# Designing a nanobody against a bacterial histidine phosphatase family protein

The binder covers a patch of helix and neighbouring loops on a bacterial histidine phosphatase family protein, where charged side chains mingle with nonpolar ones. All structures and binding outcomes here are predictions from modelled interfaces, not measurements.

Target sequence: MADDQPPSAPVVIYLTRHAEKNSGPDPALSERGLLRARNIATMLRRAGIAHIYATPFRRAHQTAEALALRMSLTVESYDPGAQAAFARHLLALGGNALVVGHTDTLPELISLLGGTPGMPFLETDFDRVYQLVVAADGLVTTTLLASLP

Starting nanobody: QVQLVESGGGLVQAGGSLRLSCAASGRTGSIFEMGWFRQAPGKEREFVAAINWFDGGTYYADSVKGRFTISRDNAKNTVYLQMNSLKPEDTAVYYCAAEVYVGPTYESVEAYDYWGQGTQVTVSS

The two are predicted to dock like this:
């Protein structure tokens, strides 16, 4: 009758868009973007992050690098074209994660995780940090936080 | 930790071909890009080619475009450099490198965190 619940503790997944970037193909973060990435690292330093993922673009990886270095982790690539599989992977991990994506991919990923993406992104929206708390019973609470510039 | 081992260097006549291999081991899931650099005696180490570890996108120095091809074999965690139409100016020690902590560019030596030991390529006229 009752489904077997996983024995794991709640999982907290943080999701953000890559920070401000330069122009060009596969651009790196701008100076402003690098500052935001450092501020994300400060913001999340006590969030228990055990896994860090980014799409395979320079700007996405760089957004998570300051936190990765602080936590002695590396940033791992994920395929934004296979988000259903990635969402299942995230929910099965058993530890907290930071995920860096894009304006056009994050709303779907948030929804796949059971969260609420809210208002569409404007191109100038670089400060959204979604906190998804995934309870053992599958209830997901979405809180939208903001990173400092 | 990532370890890189190059192979395939040697002596070849101008106009000939050579294929270098770079086998990666250790925590290879953390690799963002792999690159090939080269260093001729008395010169600075210079960029040759790079490949994104995940999606296979490739980049080349102008001096090797059309002659060299970088590729990867995900099953073997190995990157290759196919060098065709070799010139004496291509003579150098060739180094494989891995970018794990992502910096601003794929072209600079400073962007790469792990390096192989190098393999000598000598192109005789």

Numbering is sequential along each chain and follows no antibody scheme. Each step is compared with the best design so far.

## Step 1: Tyr101

The binder's Tyr101, in CDR3, rests against the target's Leu69 and Thr74. Is changing tyrosine 101 to tryptophan worth it?

Prediction: Probably, yes. A gain in binding is expected, and the replacement stays. Trp101 lies against the target's Glu65, Ala68 and Leu69, while the backbone of the binder's Val102 gains a hydrogen bond to the target's Gln62. The broader ring may cover the helix better.

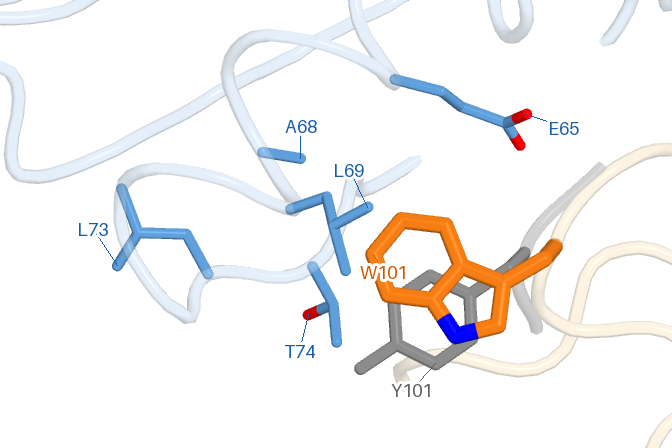
Tyrosine 101 to tryptophan near the target's Glu65, Ala68, Leu69 and Thr74, with the old side chain gray, the new one orange and target residues blue. In every panel, a dashed line is a polar contact in that particular model; the text counts only contacts that most of the models share.

## Step 2: Asn52

Asn52, in the binder's CDR2, only grazes the target's Pro56. What does changing asparagine 52 to lysine do to binding?

Prediction: It impairs binding severely and is dropped. The model finds no reliable placement for the binder, perhaps because the long, charged lysine fits poorly here.

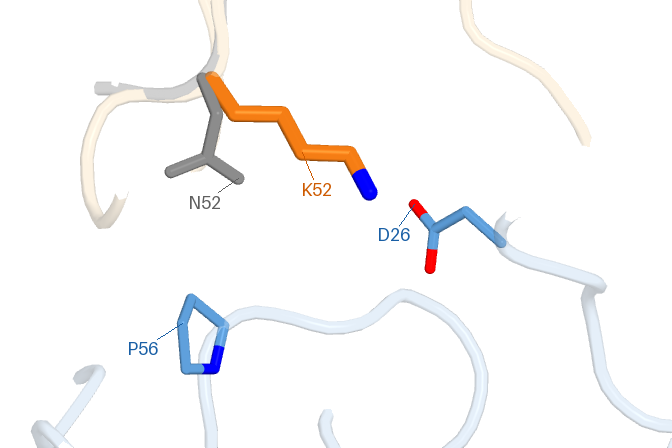
Asparagine 52 to lysine, overlaid on the earlier pose near the target's Asp26 and Pro56.

## Step 3: Thr105

Thr105, in CDR3, brushes the target's Arg58. Would the binder bind better or worse after changing threonine 105 to serine?

Prediction: Better, so the serine is kept. It makes the same faint contact, which leaves the gain unexplained, though losing a methyl group may help the loop settle.

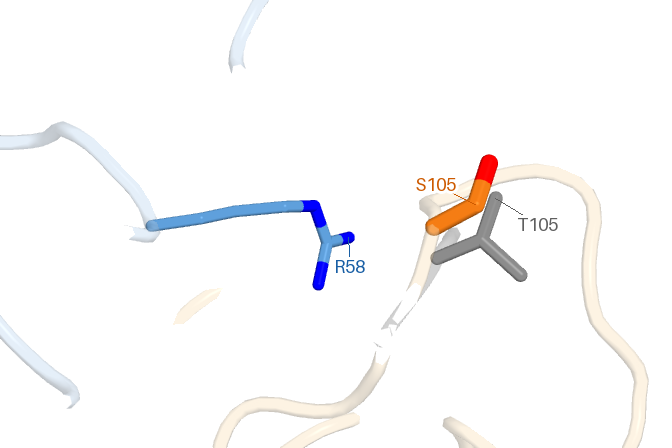
Threonine 105 to serine beside the target's Arg58.

## Step 4: Asn52

With Ser105 in place, the binder's Asn52 still only skims the target's Pro56. Would changing asparagine 52 to lysine make this binder better?

Prediction: Probably not; it looks worse, and asparagine stays. Lys52 forms a salt bridge with the target's Asp26 and a hydrogen bond to the Pro56 backbone, but the binder's Asp55 loses its packing against Pro56. The new bonds may not repay the disturbance to CDR2.

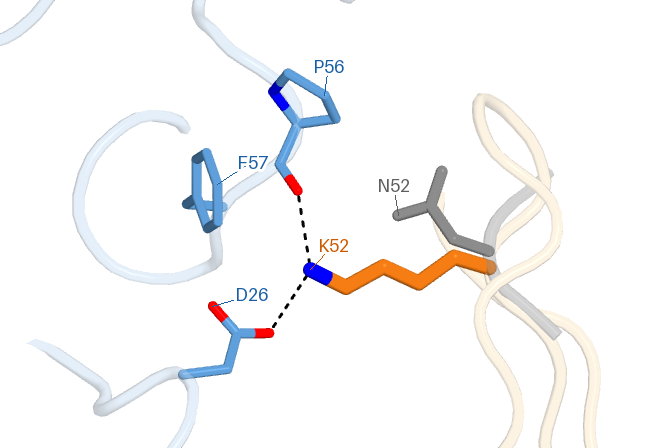
Asparagine 52 to lysine near the target's Asp26, Pro56 and Phe57.

## Step 5: Gly103

Gly103, in CDR3, hydrogen-bonds through its backbone to the target's Arg58. Is changing glycine 103 to lysine worthwhile?

Prediction: Probably not; binding is expected to fall, so glycine remains. The backbone bond survives, and the binder's Arg27 gains a hydrogen bond to the target's Thr74. These contacts do not explain the loss, but the loop may need glycine's flexibility.

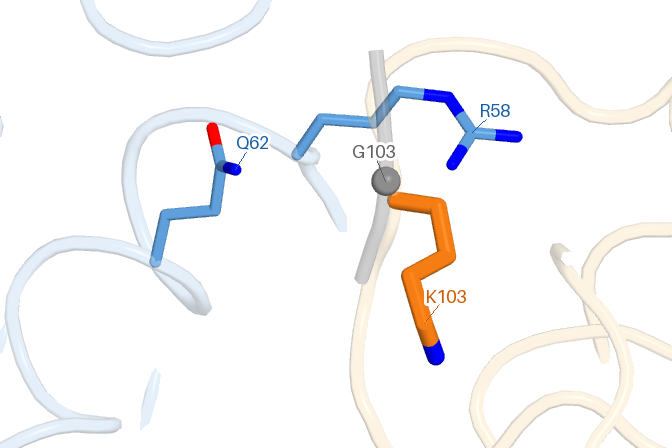
Glycine 103 to lysine near the target's Arg58 and Gln62.

## Step 6: Ser105

The binder's Ser105 lies just within reach of the target's Arg58. How does changing serine 105 to leucine affect binding?

Prediction: It weakens binding greatly and is rejected. Leucine also only brushes Arg58. With serine ahead of both threonine and leucine, this position seems to prefer a small, polar side chain.

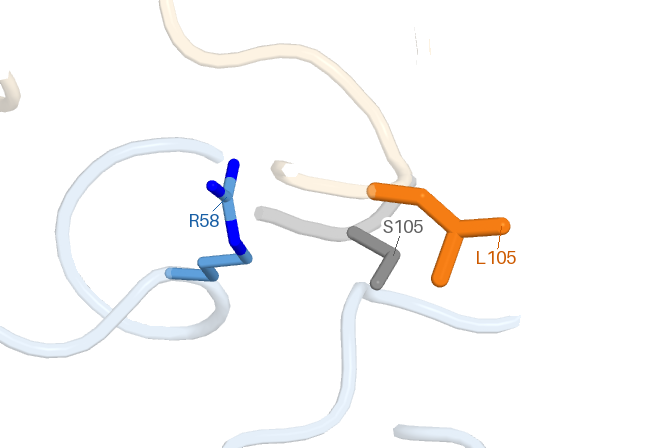
Serine 105 to leucine beside the target's Arg58.

## Step 7: Arg27

In the starting design, Arg27 of CDR1 hydrogen-bonds to the target's Thr74 and forms a salt bridge with Glu76; now it only grazes Thr74. Is binding better or worse after changing arginine 27 to leucine?

Prediction: Far worse, apparently, and arginine stays. The docking becomes uncertain. So light a contact hardly accounts for this, although leucine cannot make the polar bonds that arginine makes in some models.

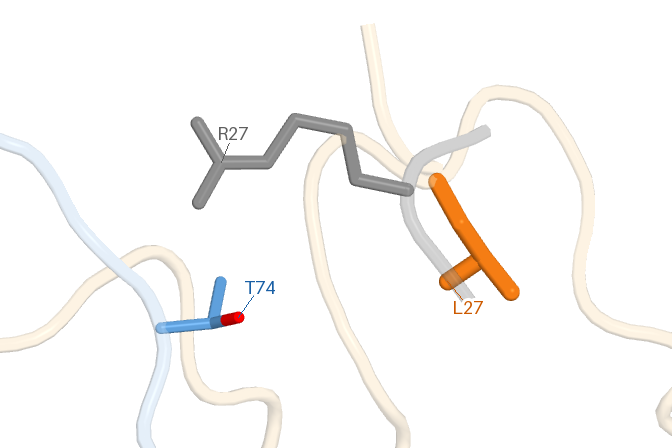
Arginine 27 to leucine, overlaid on the earlier pose near the target's Thr74.

## Step 8: Phe32

Phe32, in CDR1, nestles against the target's Pro56, Phe57, Arg58 and His61. Would changing phenylalanine 32 to aspartate improve the binder?

Prediction: Probably not; it looks much worse and is discarded. No convincing complex emerges. Aspartate could in principle pair with Arg58, but it probably leaves a gap and puts charge against nonpolar surface.

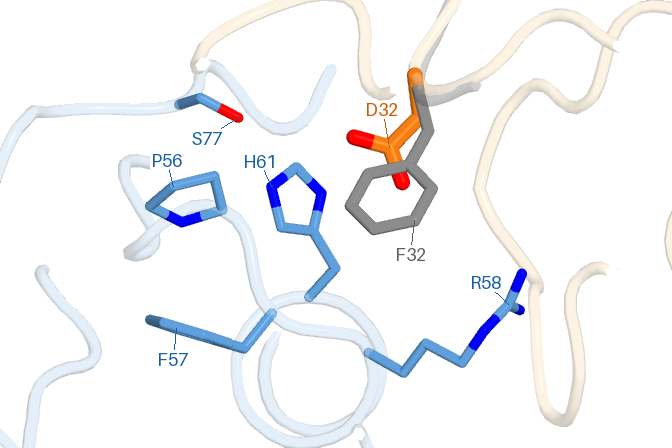
Phenylalanine 32 to aspartate, overlaid on the earlier pose near the target's Pro56, Phe57, Arg58 and His61.

## Step 9: Phe54

Phe54, in CDR2, lies across the target's loop residues Pro56, Ser77, Tyr78 and Asp79. Is changing phenylalanine 54 to glutamate worth it?

Prediction: Probably not; a steep fall in binding is expected, so phenylalanine remains. The binder has no dependable position. Glutamate likely gives up the ring's packing while bringing negative charge near Asp79.

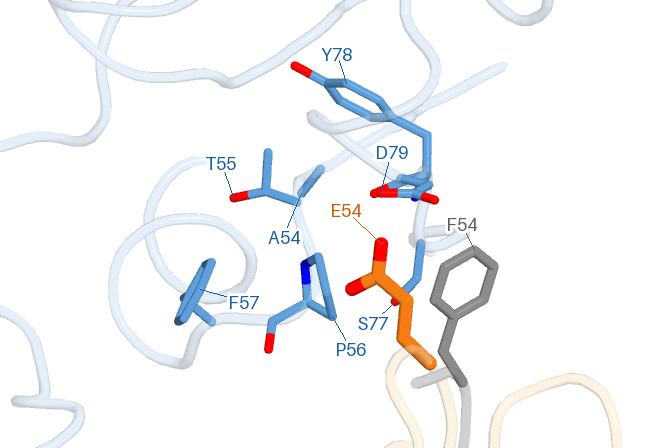
Phenylalanine 54 to glutamate, overlaid on the earlier pose near the target's Pro56, Ser77, Tyr78 and Asp79.

## Step 10: Trp101

The binder's Trp101 leans on the target's Glu65 and Leu69. What does changing tryptophan 101 to proline do to binding?

Prediction: It impairs binding badly and is dropped. The model cannot seat the binder with confidence. Proline offers far less surface than tyrosine or tryptophan, and may bend the backbone that carries the neighbouring hydrogen bonds.

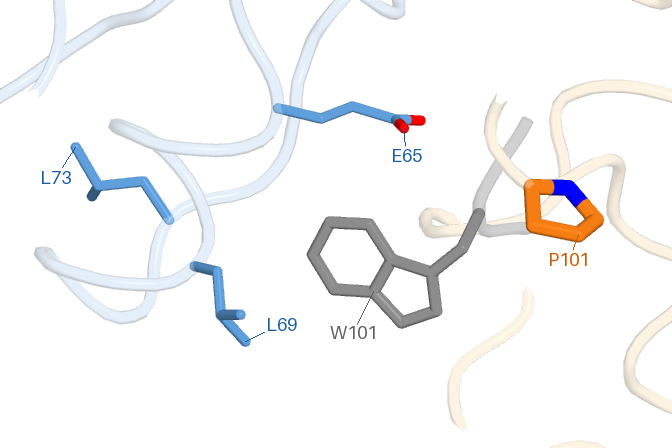
Tryptophan 101 to proline, overlaid on the earlier pose near the target's Glu65, Leu69 and Leu73.

## Step 11: Ser108 and Ala111

Neither of these CDR3 residues touches the target consistently. Would the binder bind better or worse after changing serine 108 to aspartate and alanine 111 to serine?

Prediction: Neither; it should be similar, and the pair is not adopted. The new residues also lack lasting contacts, which probably explains the small effect.

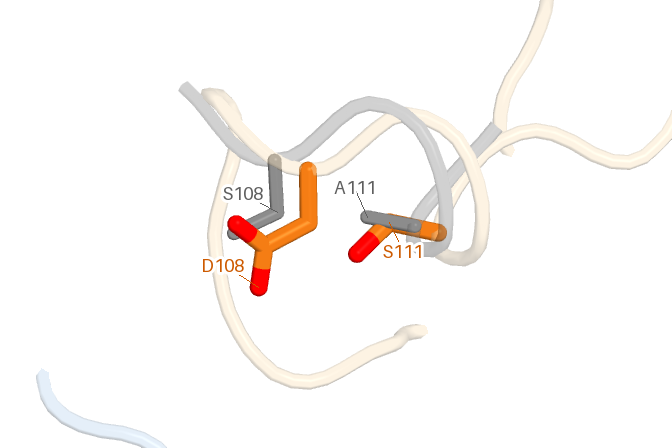
Serine 108 to aspartate and alanine 111 to serine, with no target residue close enough to draw.

## Step 12: Val102 and Tyr106

In CDR3, Val102 fits against the target's Arg58, His61, Gln62 and Glu65, with backbone hydrogen bonds to the last two, while Tyr106 skims Arg58. Would changing valine 102 to methionine and tyrosine 106 to arginine make the binder better?

Prediction: Probably not; it looks far worse, and both are rejected. No trustworthy arrangement appears. Methionine may disrupt a close fit, but this step cannot separate the two replacements.

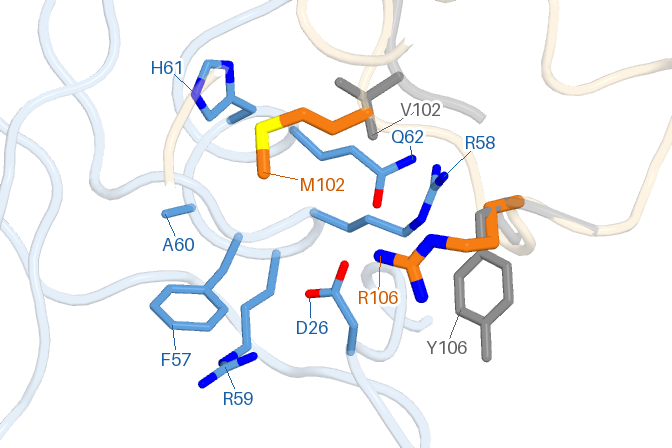
Valine 102 to methionine and tyrosine 106 to arginine, overlaid on the earlier pose near the target's Asp26, Arg58, His61 and Gln62.

## Step 13: Ala111 and Asp113

Both sit late in CDR3, without regular target contact. Is it worth changing alanine 111 to serine and aspartate 113 to glutamine?

Prediction: Probably, yes. Binding is expected to rise, and both are carried forward. Ser111 just reaches the target's Arg58, while Gln113 makes no stable contact. That says little about the gain, and neither replacement is tested alone, so the credit belongs to the pair.

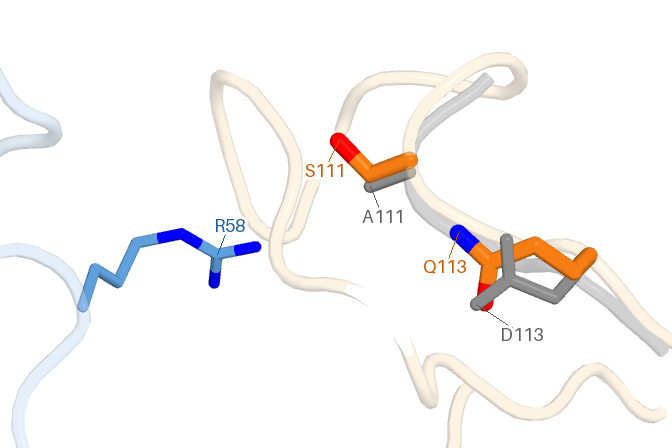
Alanine 111 to serine and aspartate 113 to glutamine, with the target's Arg58.

## Step 14: Phe32

The binder's Phe32 still sits against the target's Pro56, Phe57, Arg58 and His61. How does changing phenylalanine 32 to valine affect binding?

Prediction: It weakens binding sharply, so the ring stays. The binder's placement becomes unreliable. Since nonpolar valine fares poorly just as aspartate does, the site probably needs a large, flat side chain.

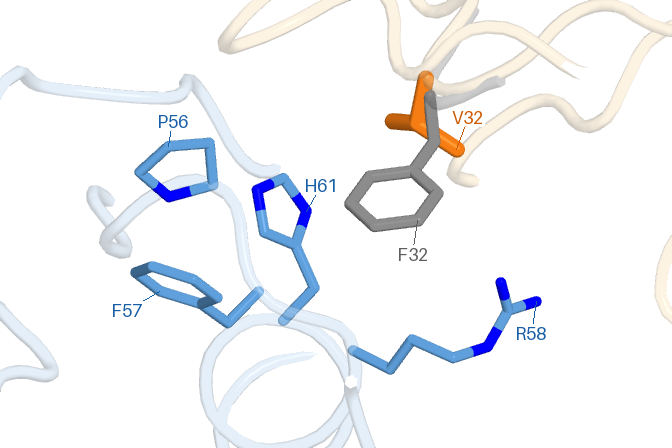
Phenylalanine 32 to valine, overlaid on the earlier pose near the target's Pro56, Phe57, Arg58 and His61.

## Step 15: Tyr106

The binder's Tyr106 now grazes the target's Pro25 and Arg58. Is binding better or worse after changing tyrosine 106 to arginine?

Prediction: Neither; it should be about the same, and tyrosine is retained. Arg106 forms a salt bridge with the target's Asp26 but sits near the like-charged Arg58, so attraction and repulsion may cancel. This points to methionine as the likelier problem in step 12, although the design has since changed.

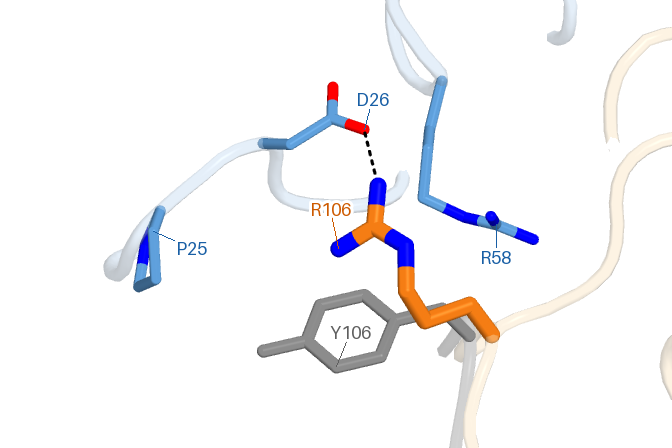
Tyrosine 106 to arginine near the target's Pro25, Asp26 and Arg58.

## Step 16: Val102

The binder's Val102 contacts the target's Arg58, His61, Gln62 and Glu65. Would changing valine 102 to leucine improve the binder?

Prediction: Probably not; it looks much worse and is discarded. Leucine keeps the packing with Arg58 and Gln62 and the backbone bond to Glu65. It loses the packing with His61 and Glu65 and the bond to Gln62. Like methionine, it may be too long to sit snugly on the helix.

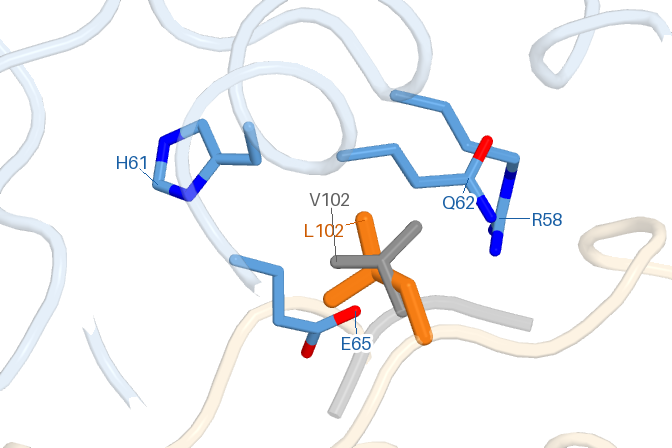
Valine 102 to leucine near the target's Arg58, His61, Gln62 and Glu65.

## Step 17: Gly103

The binder's Gly103 holds its backbone hydrogen bond to the target's Arg58. Is changing glycine 103 to arginine worthwhile?

Prediction: Probably not; a large drop in binding is expected, and glycine stays. The bond persists, the binder's Ser30 and Pro104 gain packing with the target's Thr74 and Ala28 respectively, and the binder's Glu33 no longer lies near the target's like-charged Asp26. These apparently helpful changes do not explain the drop; as with lysine, the side chain may strain the loop.

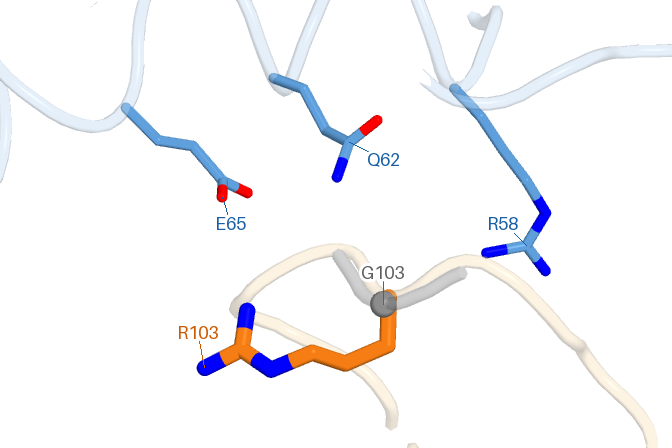
Glycine 103 to arginine near the target's Arg58, Gln62 and Glu65.

## Step 18: Gly103

The binder's Gly103 again meets the target's Arg58 through its backbone. What does changing glycine 103 to alanine do to binding?

Prediction: It impairs binding severely and is rejected. The model settles on no credible complex. Because even a methyl group is costly, positive charge cannot be the whole problem here; the loop probably needs glycine's backbone freedom or its lack of bulk.

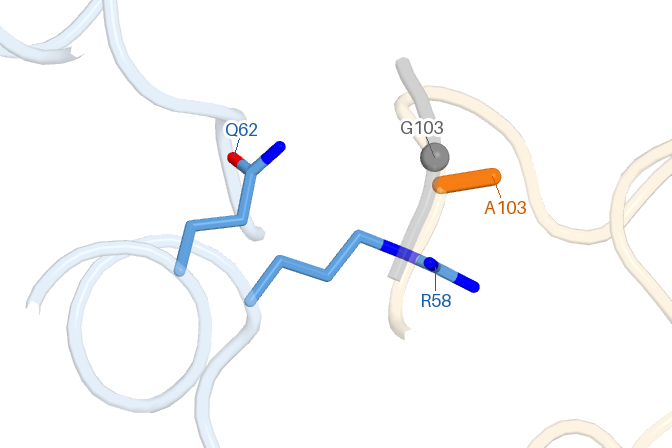
Glycine 103 to alanine, overlaid on the earlier pose near the target's Arg58 and Gln62.

## What this target wants from a binder

The best design overall comes from step 13 and carries Trp101, Ser105, Ser111 and Gln113. It is predicted to bind far better than the start, with a confidently modelled interface.

Final nanobody: QVQLVESGGGLVQAGGSLRLSCAASGRTGSIFEMGWFRQAPGKEREFVAAINWFDGGTYYADSVKGRFTISRDNAKNTVYLQMNSLKPEDTAVYYCAAEVWVGPSYESVESYQYWGQGTQVTVSS

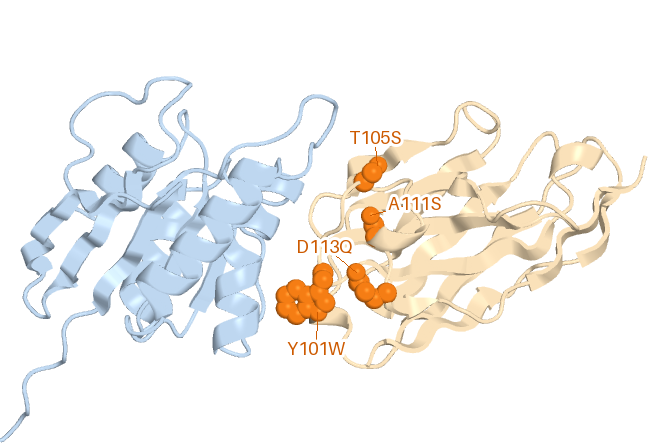
The whole final complex, with the target pale blue, the binder pale orange and side chains that differ from the start as orange spheres.

The predictions favor large aromatic rings at three binder positions: Phe32 against the target's Pro56, Phe57, Arg58 and His61; Phe54 across Pro56 and Ser77 to Asp79; and Trp101 on Glu65 and Leu69. They also favor compact Val102 and side-chain-free Gly103, whose backbones hydrogen-bond to the target's helix. The binder's Glu33 and Glu99 form salt bridges with the target's Arg58, and the binder's Asp55 rests on Pro56, though none of these three is varied.

At the margins, the models prefer small Ser105, the Ser111 and Gln113 pair, and keeping Arg27 and Asn52. They argue against trading the rings for small or acidic residues, lengthening residue 102, or adding a side chain at 103. Reaching for the target's Asp26 with a positive charge gives a modelled salt bridge from position 52 or 106, but no predicted gain in binding.